Shaping an antibody against an acyl carrier protein

One helical glutamate stands out on this acyl carrier protein from Mycoplasmatota: four heavy-chain residues of the starting antibody Fv converge on it, amid a largely acidic surface.

Target sequence: MKNFYNYNMNKSVKEIVLNELKKYTKKSFGENTLLAELNIDSLDLAEIIIEAEEKFGIEIADEELMKVKTINDIILLIEKSKN

Starting antibody: VH: QVQLTESGPGLVAPSQSLSITCTVSGFSLTRRRVHWVRQPPGKGLEWLVVIRALRGKYYNSALKSRLSISKDNSKSQVFLKMNSLQTDDTAMYYCARGRGAGYWGQGTTLTVSS VL: DIELTQSPATLSVTPGDSVSLSCRASQSVSYDLHWYQQKSHESPRLLIKYASELQSGIPSRFSGSGSGTDFTLSINSVETEDFGMYFCQQDEDNPWTFGGGTKLEIK

In silico complex, binder last:
């Protein structure tokens, strides 16, 4: 898509990730929160990434998931994969 | 290319069980979710269930007691079972891939009749 | 469950007319609202995803707008091939829910 109006005008990657995470935890969190602090395991992370892949039409390599520790790591990984 | 294909018995008597299969190609069931949706003749669409890629299944609450879903990732097959069929379960049954996705099977007709 | 209410139930138009179809959700679905066309004896065809994203292969006379609870599908200069049923669908939350449909028919 040459123009980013369709998605970038409506929601940021950050907003989508944070809203999805509310389905996995009742605890308060921010971008620098560790996934381990939220009791989000590797299967939960993989399902979150699969959701992002479906929404954005991207593919994220499994080895990139191994590097994710914080919520911000998820956001940056998805943003990198869109570009 | 992504394809989904439903197969089922066609005609089933009331009180019996439905077993239908969605065979997929062009993607792995370990990487994408599959949904079942039905449509009675001349009526709207009703979502039944999703099986997630790695963990989780979510059922339509009104039908949950009668539904079960499973899959065989190596055969690229998703299986839907529905028990205690009644005539109002007569519908076209579709499998579909993903949120906002344009990938639907062609559907398989189930008729529940004596 | 999130209820989707489509209006009108039927639109009778002449080819060349422009039309708008409404879908209202019982609670916010953000932008997670999709539009499908369905012709007799066919599976649903995705037209618009995420409220406004036109799908590949869909004519540019189709467009979508809205967010939250109010959504519109617009068809500029209806063609004879456009007659059929139109459904909205949300997947912001499970279960997926569908509107009751709008039938677009020739006047």
């Amino acid at each position: 898509m040459k123009n980013f109006y369709n998605y970038n005008m409506n929601k940021s990657v950050k907003e989508i990730v944070l809203n999805e995470l509310k389905k996995y935890t009742k605890k308060s969190f921010g971008e620098n929160t560790l996934l381990a602090e939220l009791n989000i395991d590797s299967l939960d992370l993989a399902e979150i990434i699969i959701e992002a892949e479906e929404k954005f039409g991207i593919e994220i390599a499994d080895e990139e998931l191994m590097k994710v520790k914080t919520i911000n790591d998820i956001i940056l990984l998805i943003e990198k994969s869109k570009n | 290319q992504v394809q989904l294909t439903e197969s089922g018995p066609g005609l089933v008597a009331p009180s019996q069980s439905l077993s239908i299969t969605c065979t997929v190609s062009g993607f792995s069931l370990t990487r994408r979710r599959v949904h079942w949706v039905r449509q009675p003749p001349g009526k709207g669409l009703e979502w039944l269930v999703v099986i997630r890629a790695l963990r989780g299944k979510y059922y339509n609450s009104a039908l949950k007691s009668r539904l079960s879903i499973s899959k065989d990732n190596s055969k690229s097959q998703v299986f839907l079972k529905m028990n205690s069929l009644q005539t109002d379960d007569t519908a076209m049954y579709y499998c579909a891939r993903g949120r906002g996705a344009g990938y639907w099977g062609q559907g398989t007709t189930l008729t529940v009749s004596s | 469950d999130i209820e989707l209410t489509q209006s009108p139930a039927t639109l009778s138009v002449t080819p060349g007319d422009s039309v708008s179809l409404s879908c209202r959700a019982s609670q916010s679905v953000s932008y997670d609202l999709h539009w499908y066309q369905q012709k007799s004896h066919e599976s649903p065809r995705l037209l618009i995803k995420y409220a406004s994203e036109l799908q590949s292969g869909i004519p540019s006379r189709f467009s979508g707008s809205g967010s939250g609870t109010d959504f519109t599908l617009s068809i500029n200069s209806v063609e004879t091939e456009d007659f059929g049923m139109y459904f909205c669908q949300q997947d912001e939350d499970n279960p997926w829910t569908f509107g009751g449909g709008t039938k677009l028919e020739i006047k």

That glutamate is Glu47, with numbering sequential along each chain. All structures and binding outcomes here are computed, not measured. Each variant is built on and compared with the template, the best design so far. Residues without a chain label belong to the target.

1. Heavy-chain Leu54 rests on Ala46 and Ile50, while heavy-chain Arg55 forms salt bridges with Asp41 and Asp44. True or false: arginine in place of Leu54, with tyrosine in place of Arg55, weakens predicted binding? Result: True, greatly, so the template stays. No reliable complex emerges. Putting charge on a nonpolar patch and removing it beside two aspartates could both be costly.

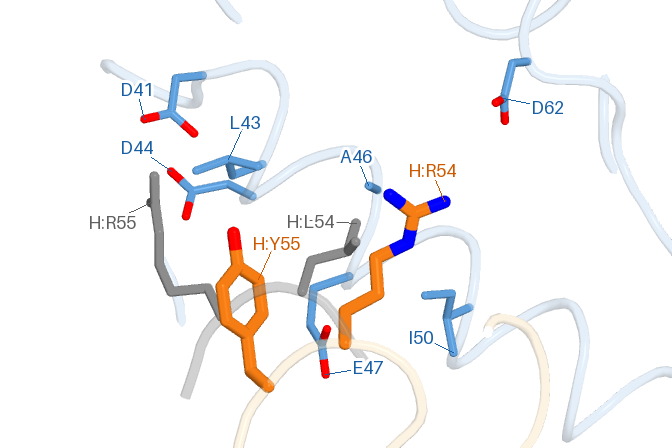
Heavy-chain arginine in place of Leu54 and tyrosine in place of Arg55, near Asp41, Asp44, Ala46 and Ile50, with old side chains gray, new ones orange and target residues blue. Here and below, any dashes link polar atoms that lie close in one sampled model; the text counts only contacts that most of the models share.

2. Light-chain Tyr50 lies against Lys55. How does glutamine in its place compare with the template in predicted affinity? Result: It outperforms the template and replaces it. Glutamine still touches Lys55, light-chain Lys49 gains a hydrogen bond to the Glu54 backbone, and light-chain Tyr31 reaches Lys11. A slimmer polar side chain may let its neighbors settle closer.

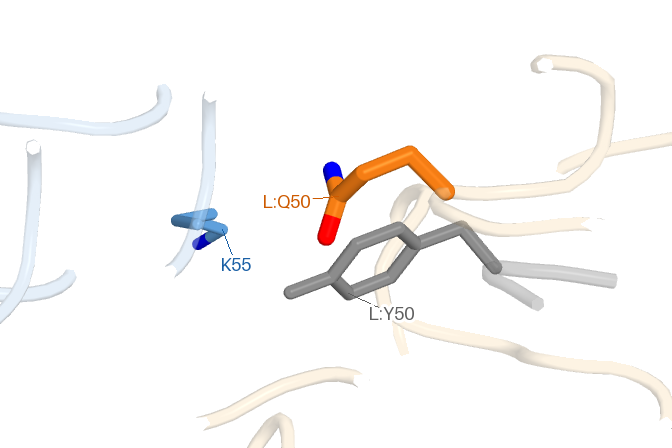
Light-chain glutamine in place of Tyr50, beside Lys55.

3. Heavy-chain Arg55 pairs with Asp41 and Asp44, and light-chain Tyr31 leans on Lys11. In what direction, if any, does modelled binding move with lysine in place of Arg55 and aspartate in place of Tyr31? Result: It stays about put, and neither swap is kept. Lysine preserves both salt bridges, suggesting that either positive side chain serves. The aspartate pairs with Lys55 instead of touching Lys11, for no net gain.

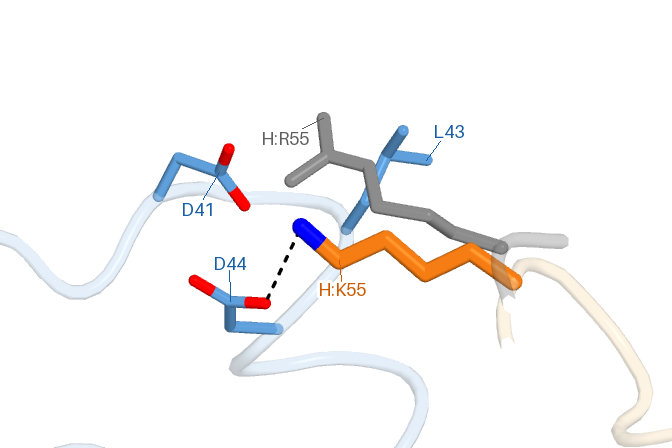
Heavy-chain lysine in place of Arg55, near Asp41, Leu43 and Asp44.

4. Heavy-chain Gly56 has no lasting contact with the target. Does histidine in its place make a better, worse or equivalent binder? Result: A far worse one by prediction, and it is dropped. The model finds no dependable pose, leaving no contacts to explain why. The loop may struggle to accommodate a ring in this template.

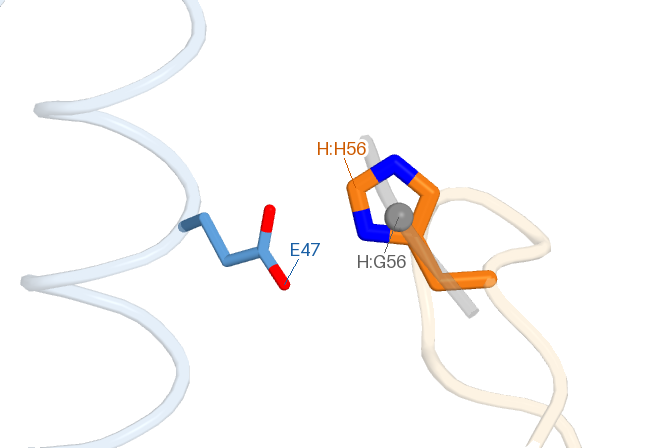
Heavy-chain histidine in place of Gly56, near Glu47.

5. Heavy-chain Arg33 forms salt bridges with Glu47 and Glu51, and light-chain Asp32 forms one with Lys55. Is the variant with glutamine in place of Arg33 and asparagine in place of Asp32 a downgrade? Result: Yes, a predicted downgrade, so the template holds. Glutamine keeps only a hydrogen bond to Glu51, and asparagine merely grazes Lys55. New salt bridges to Glu54 elsewhere apparently fail to compensate, though either swap could be responsible.

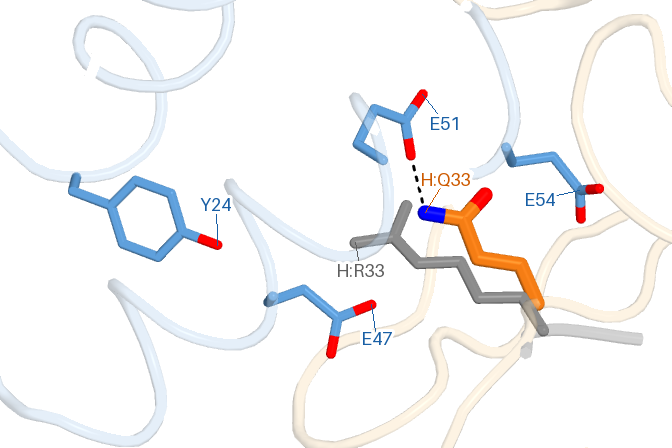
Heavy-chain glutamine in place of Arg33, near Glu47, Glu51 and Glu54.

6. Heavy-chain Leu54 covers Ala46 and Ile50, and light-chain Gln50 touches Lys55. What should tyrosine in place of Leu54 and asparagine in place of Gln50 do to binding strength? Result: Probably strengthen it, the prediction says, and both swaps carry forward. Tyrosine extends the packing to Leu43, while asparagine hydrogen-bonds to the Lys55 backbone. Wider nonpolar coverage and a short polar link may both contribute.

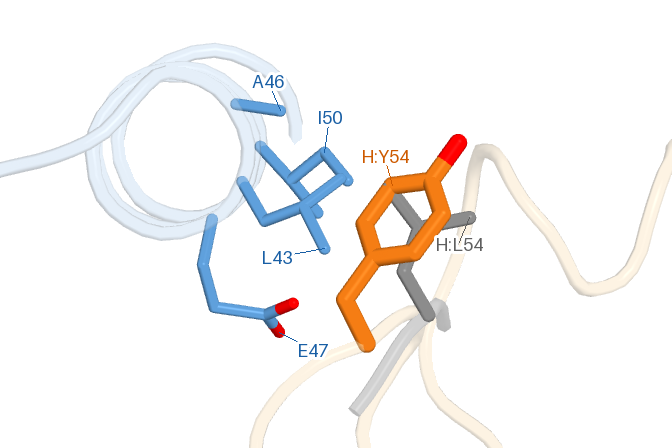
Heavy-chain tyrosine in place of Leu54, near Leu43, Ala46, Glu47 and Ile50.

7. Heavy-chain Arg99 pairs with Glu51 but sits near the like-charged Lys55, whose backbone bonds to light-chain Asn50. True or false: serine in place of Arg99, with threonine in place of Asn50, weakens binding? Result: False; predicted binding barely shifts, and the template remains. Serine hydrogen-bonds to Glu51, and threonine only brushes Ile16 and Lys55. Relieved repulsion and new salt bridges from heavy-chain Arg32 and Arg97 to Glu54 may offset the losses.

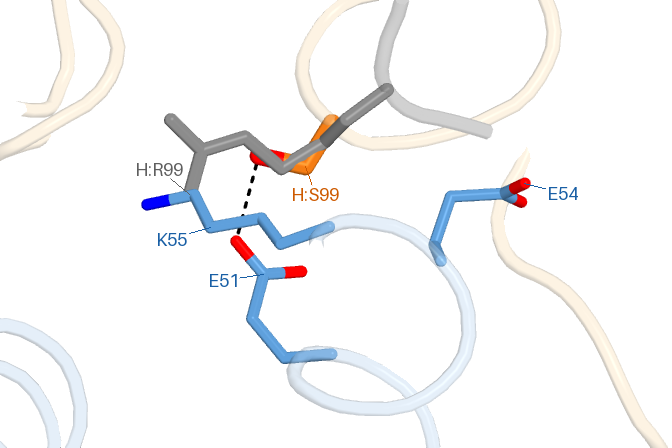
Heavy-chain serine in place of Arg99, near Glu51, Glu54 and Lys55.

8. Heavy-chain Arg33 pairs with Glu47 and Glu51, while light-chain Tyr31 now has no stable contact. How does asparagine in place of Arg33, with serine in place of Tyr31, compare in expected affinity? Result: It beats the template and takes over. Asparagine hydrogen-bonds to Glu51 and Glu54, heavy-chain Arg52 picks up a salt bridge to Glu51, and serine skims Lys55. Asparagine may fit here more neatly than glutamine, but each comes with a different second swap.

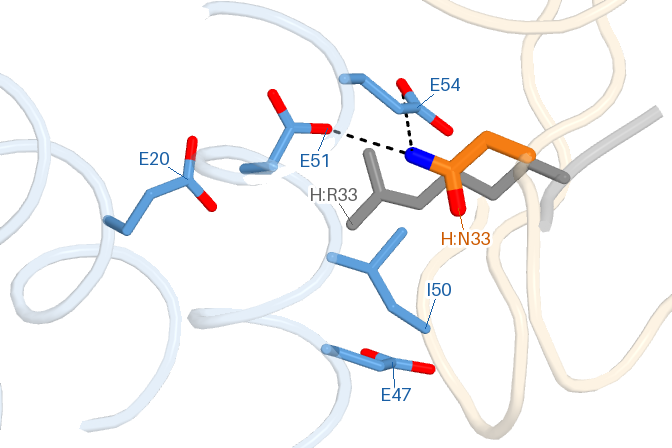
Heavy-chain asparagine in place of Arg33, near Glu47, Glu51 and Glu54.

9. Heavy-chain Gly56 now bonds to Glu47 through its backbone, light-chain Ser30 has no regular partner, and light-chain Asn94 grazes Lys23. Which way does modelled binding move with histidine in place of Gly56, tryptophan in place of Ser30 and isoleucine in place of Asn94? Result: Upward, and all three enter the template. Histidine rests on Tyr24 and hydrogen-bonds to Glu47, tryptophan spreads over Met9, Asn10 and Lys11, and isoleucine meets Lys23. The broader interface probably helps. Histidine alone fares badly in variant 4, so its effect seems to depend on the surrounding swaps.

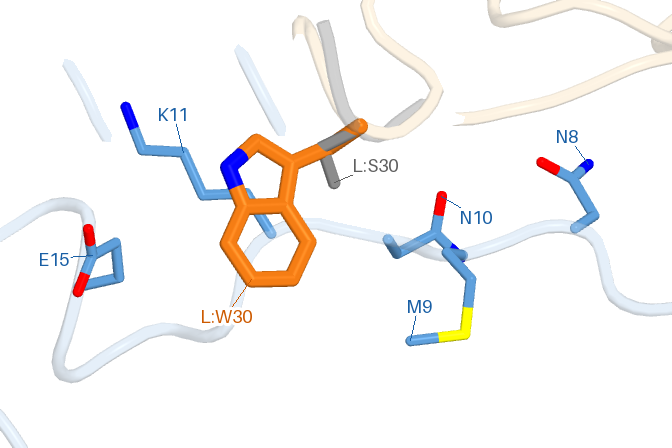
Light-chain tryptophan in place of Ser30, near Met9, Asn10 and Lys11.

10. Heavy-chain Thr30 brushes Ile50, and light-chain Glu92 forms a salt bridge with Lys11. With phenylalanine in place of Thr30 and aspartate in place of Glu92, is the binder better, worse or equivalent? Result: Equivalent by prediction, so neither is adopted. Phenylalanine hardly reaches Ile50 either, and aspartate retains the salt bridge, suggesting that Lys11 accepts an acid of either length.

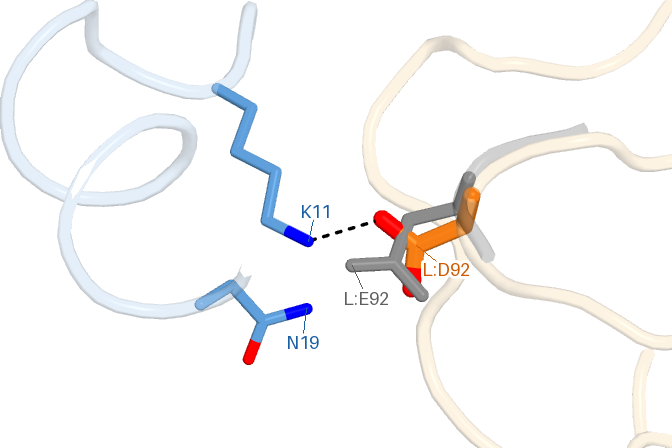
Light-chain aspartate in place of Glu92, near Lys11 and Asn19.

11. Heavy-chain His56 contacts Tyr24 and Glu47, and light-chain Asn50 hydrogen-bonds to Lys55. Is glycine in place of His56, with tyrosine in place of Asn50, a downgrade? Result: Yes, a large predicted one, and the template stands. Glycine loses Tyr24, tyrosine touches Lys55 without the hydrogen bond, and packing elsewhere on Lys11 and Lys23 slips. The tyrosine's bulk may hurt, in line with variant 2, as may the missing histidine.

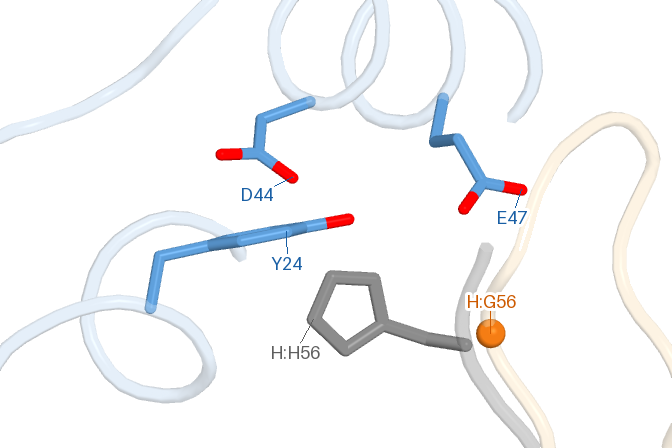
Heavy-chain glycine in place of His56, near Tyr24, Asp44 and Glu47.

12. Heavy-chain Tyr54 lies on Leu43, Ala46 and Glu47, and heavy-chain Arg99 on Glu54 and Lys55. What should asparagine in place of Tyr54 and leucine in place of Arg99 do to binding? Result: It is expected to weaken sharply, and both are discarded. No trustworthy pose is found. Asparagine may be too small and polar for the nonpolar patch, and leucine cannot offer polar side-chain bonds to nearby glutamates.

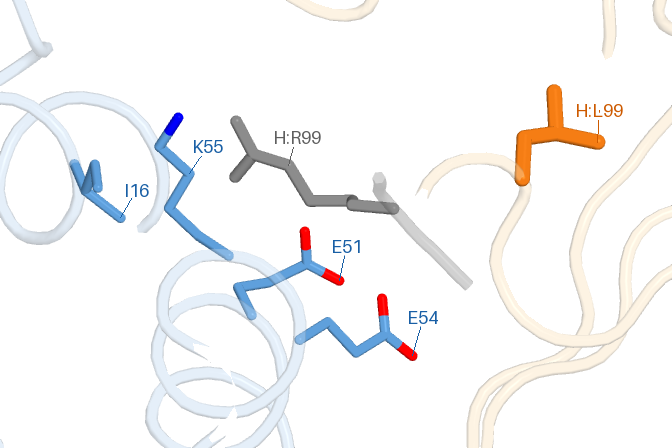
Heavy-chain leucine in place of Arg99, overlaid on the template's pose near Glu51, Glu54 and Lys55.

13. Heavy-chain Arg52 pairs with Glu20 and Glu51 and hydrogen-bonds to Tyr24. True or false: lysine in its place makes a weaker binder? Result: False; computed binding hardly changes, and arginine stays. Lysine keeps both salt bridges but not the bond to Tyr24, which suggests that charge matters most here.

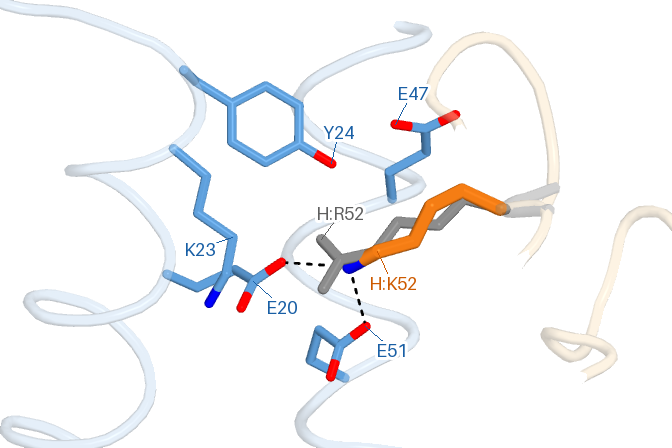
Heavy-chain lysine in place of Arg52, near Glu20, Tyr24 and Glu51.

14. Heavy-chain His56 touches Tyr24 and Glu47, while light-chain Pro95 makes no consistent contact. How does methionine in place of His56, with glutamate in place of Pro95, compare in predicted affinity? Result: It surpasses the template and succeeds it. Methionine keeps the Tyr24 packing and the backbone bond to Glu47, while the new glutamate finds no partner. Light-chain Lys49 and Asn50 regain bonds to the backbone of Glu54 and Lys55. The swapped residues' own contacts do not explain the gain, which may be indirect.

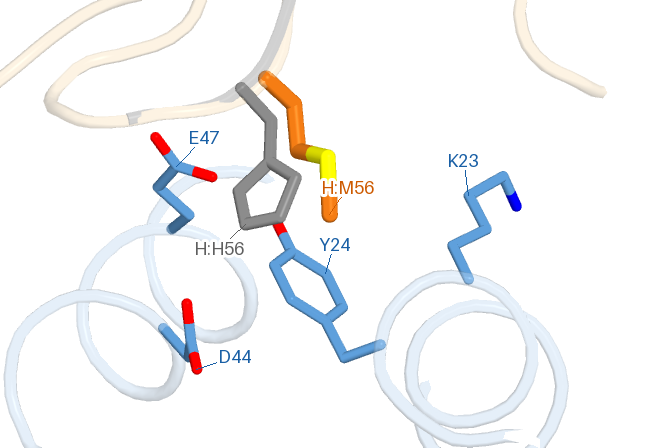
Heavy-chain methionine in place of His56, near Tyr24 and Glu47.

15. Heavy-chain Arg31 forms salt bridges with Glu53 and Asp62, and heavy-chain Tyr54 covers Leu43, Ala46 and Glu47. Where does modelled binding go with valine in place of Arg31 and serine in place of Tyr54? Result: Steeply downward, so the template is unchanged. Valine only skims Ile50, serine contacts just Glu47, and heavy-chain Arg55 loses both aspartates. Lost charge pairing and lost packing probably both count.

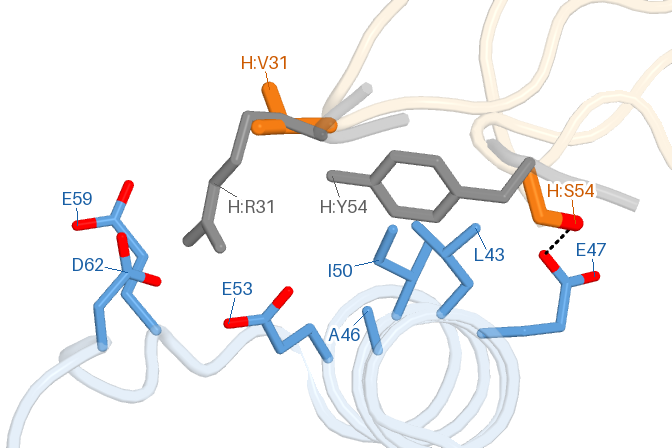
Heavy-chain serine in place of Tyr54 and valine in place of Arg31, near Leu43, Ala46, Glu47, Glu53 and Asp62.

Variant 14 is the best overall, predicted to bind far better than the start. It carries heavy-chain Asn33, Tyr54 and Met56, and light-chain Trp30, Ser31, Asn50, Ile94 and Glu95.

Final antibody: VH: QVQLTESGPGLVAPSQSLSITCTVSGFSLTRRNVHWVRQPPGKGLEWLVVIRAYRMKYYNSALKSRLSISKDNSKSQVFLKMNSLQTDDTAMYYCARGRGAGYWGQGTTLTVSS VL: DIELTQSPATLSVTPGDSVSLSCRASQSVWSDLHWYQQKSHESPRLLIKNASELQSGIPSRFSGSGSGTDFTLSINSVETEDFGMYFCQQDEDIEWTFGGGTKLEIK

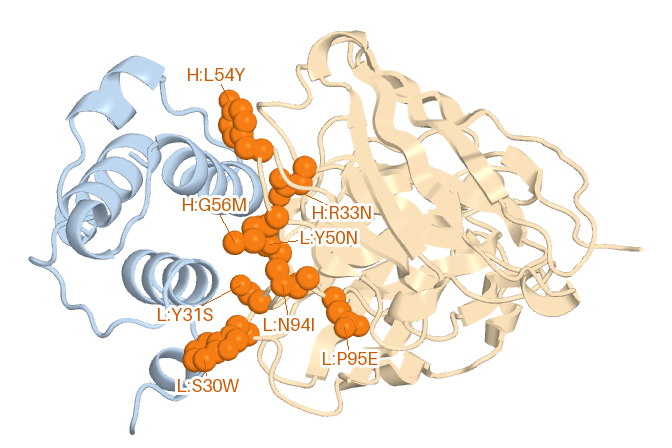
The final complex, with the target pale blue, the antibody pale orange and side chains that differ from the start as orange spheres.

The predictions favor a positive heavy chain over this acidic face: arginine at 31 for Glu53 and Asp62, and arginine or lysine at 52 for Glu20 and Glu51 and at 55 for Asp41 and Asp44. Charge is not needed everywhere, since heavy-chain 33 does well with asparagine bonding to Glu51 and Glu54. Heavy-chain 54 suits a large side chain over Leu43 and Ala46, such as tyrosine, and heavy-chain 56 suits methionine against Tyr24 in the final setting.

On the light chain, they favor a compact amide at 50 beside Lys55, acids at 32 and 92 for Lys55 and Lys11, and nonpolar packing from 30 and 94 on Lys11 and Lys23.

They disfavor tyrosine at light-chain 50, small polar or charged residues at heavy-chain 54, and loss of charge at heavy-chain 31 or 55. Most of this evidence comes from combined swaps, so individual contributions remain uncertain.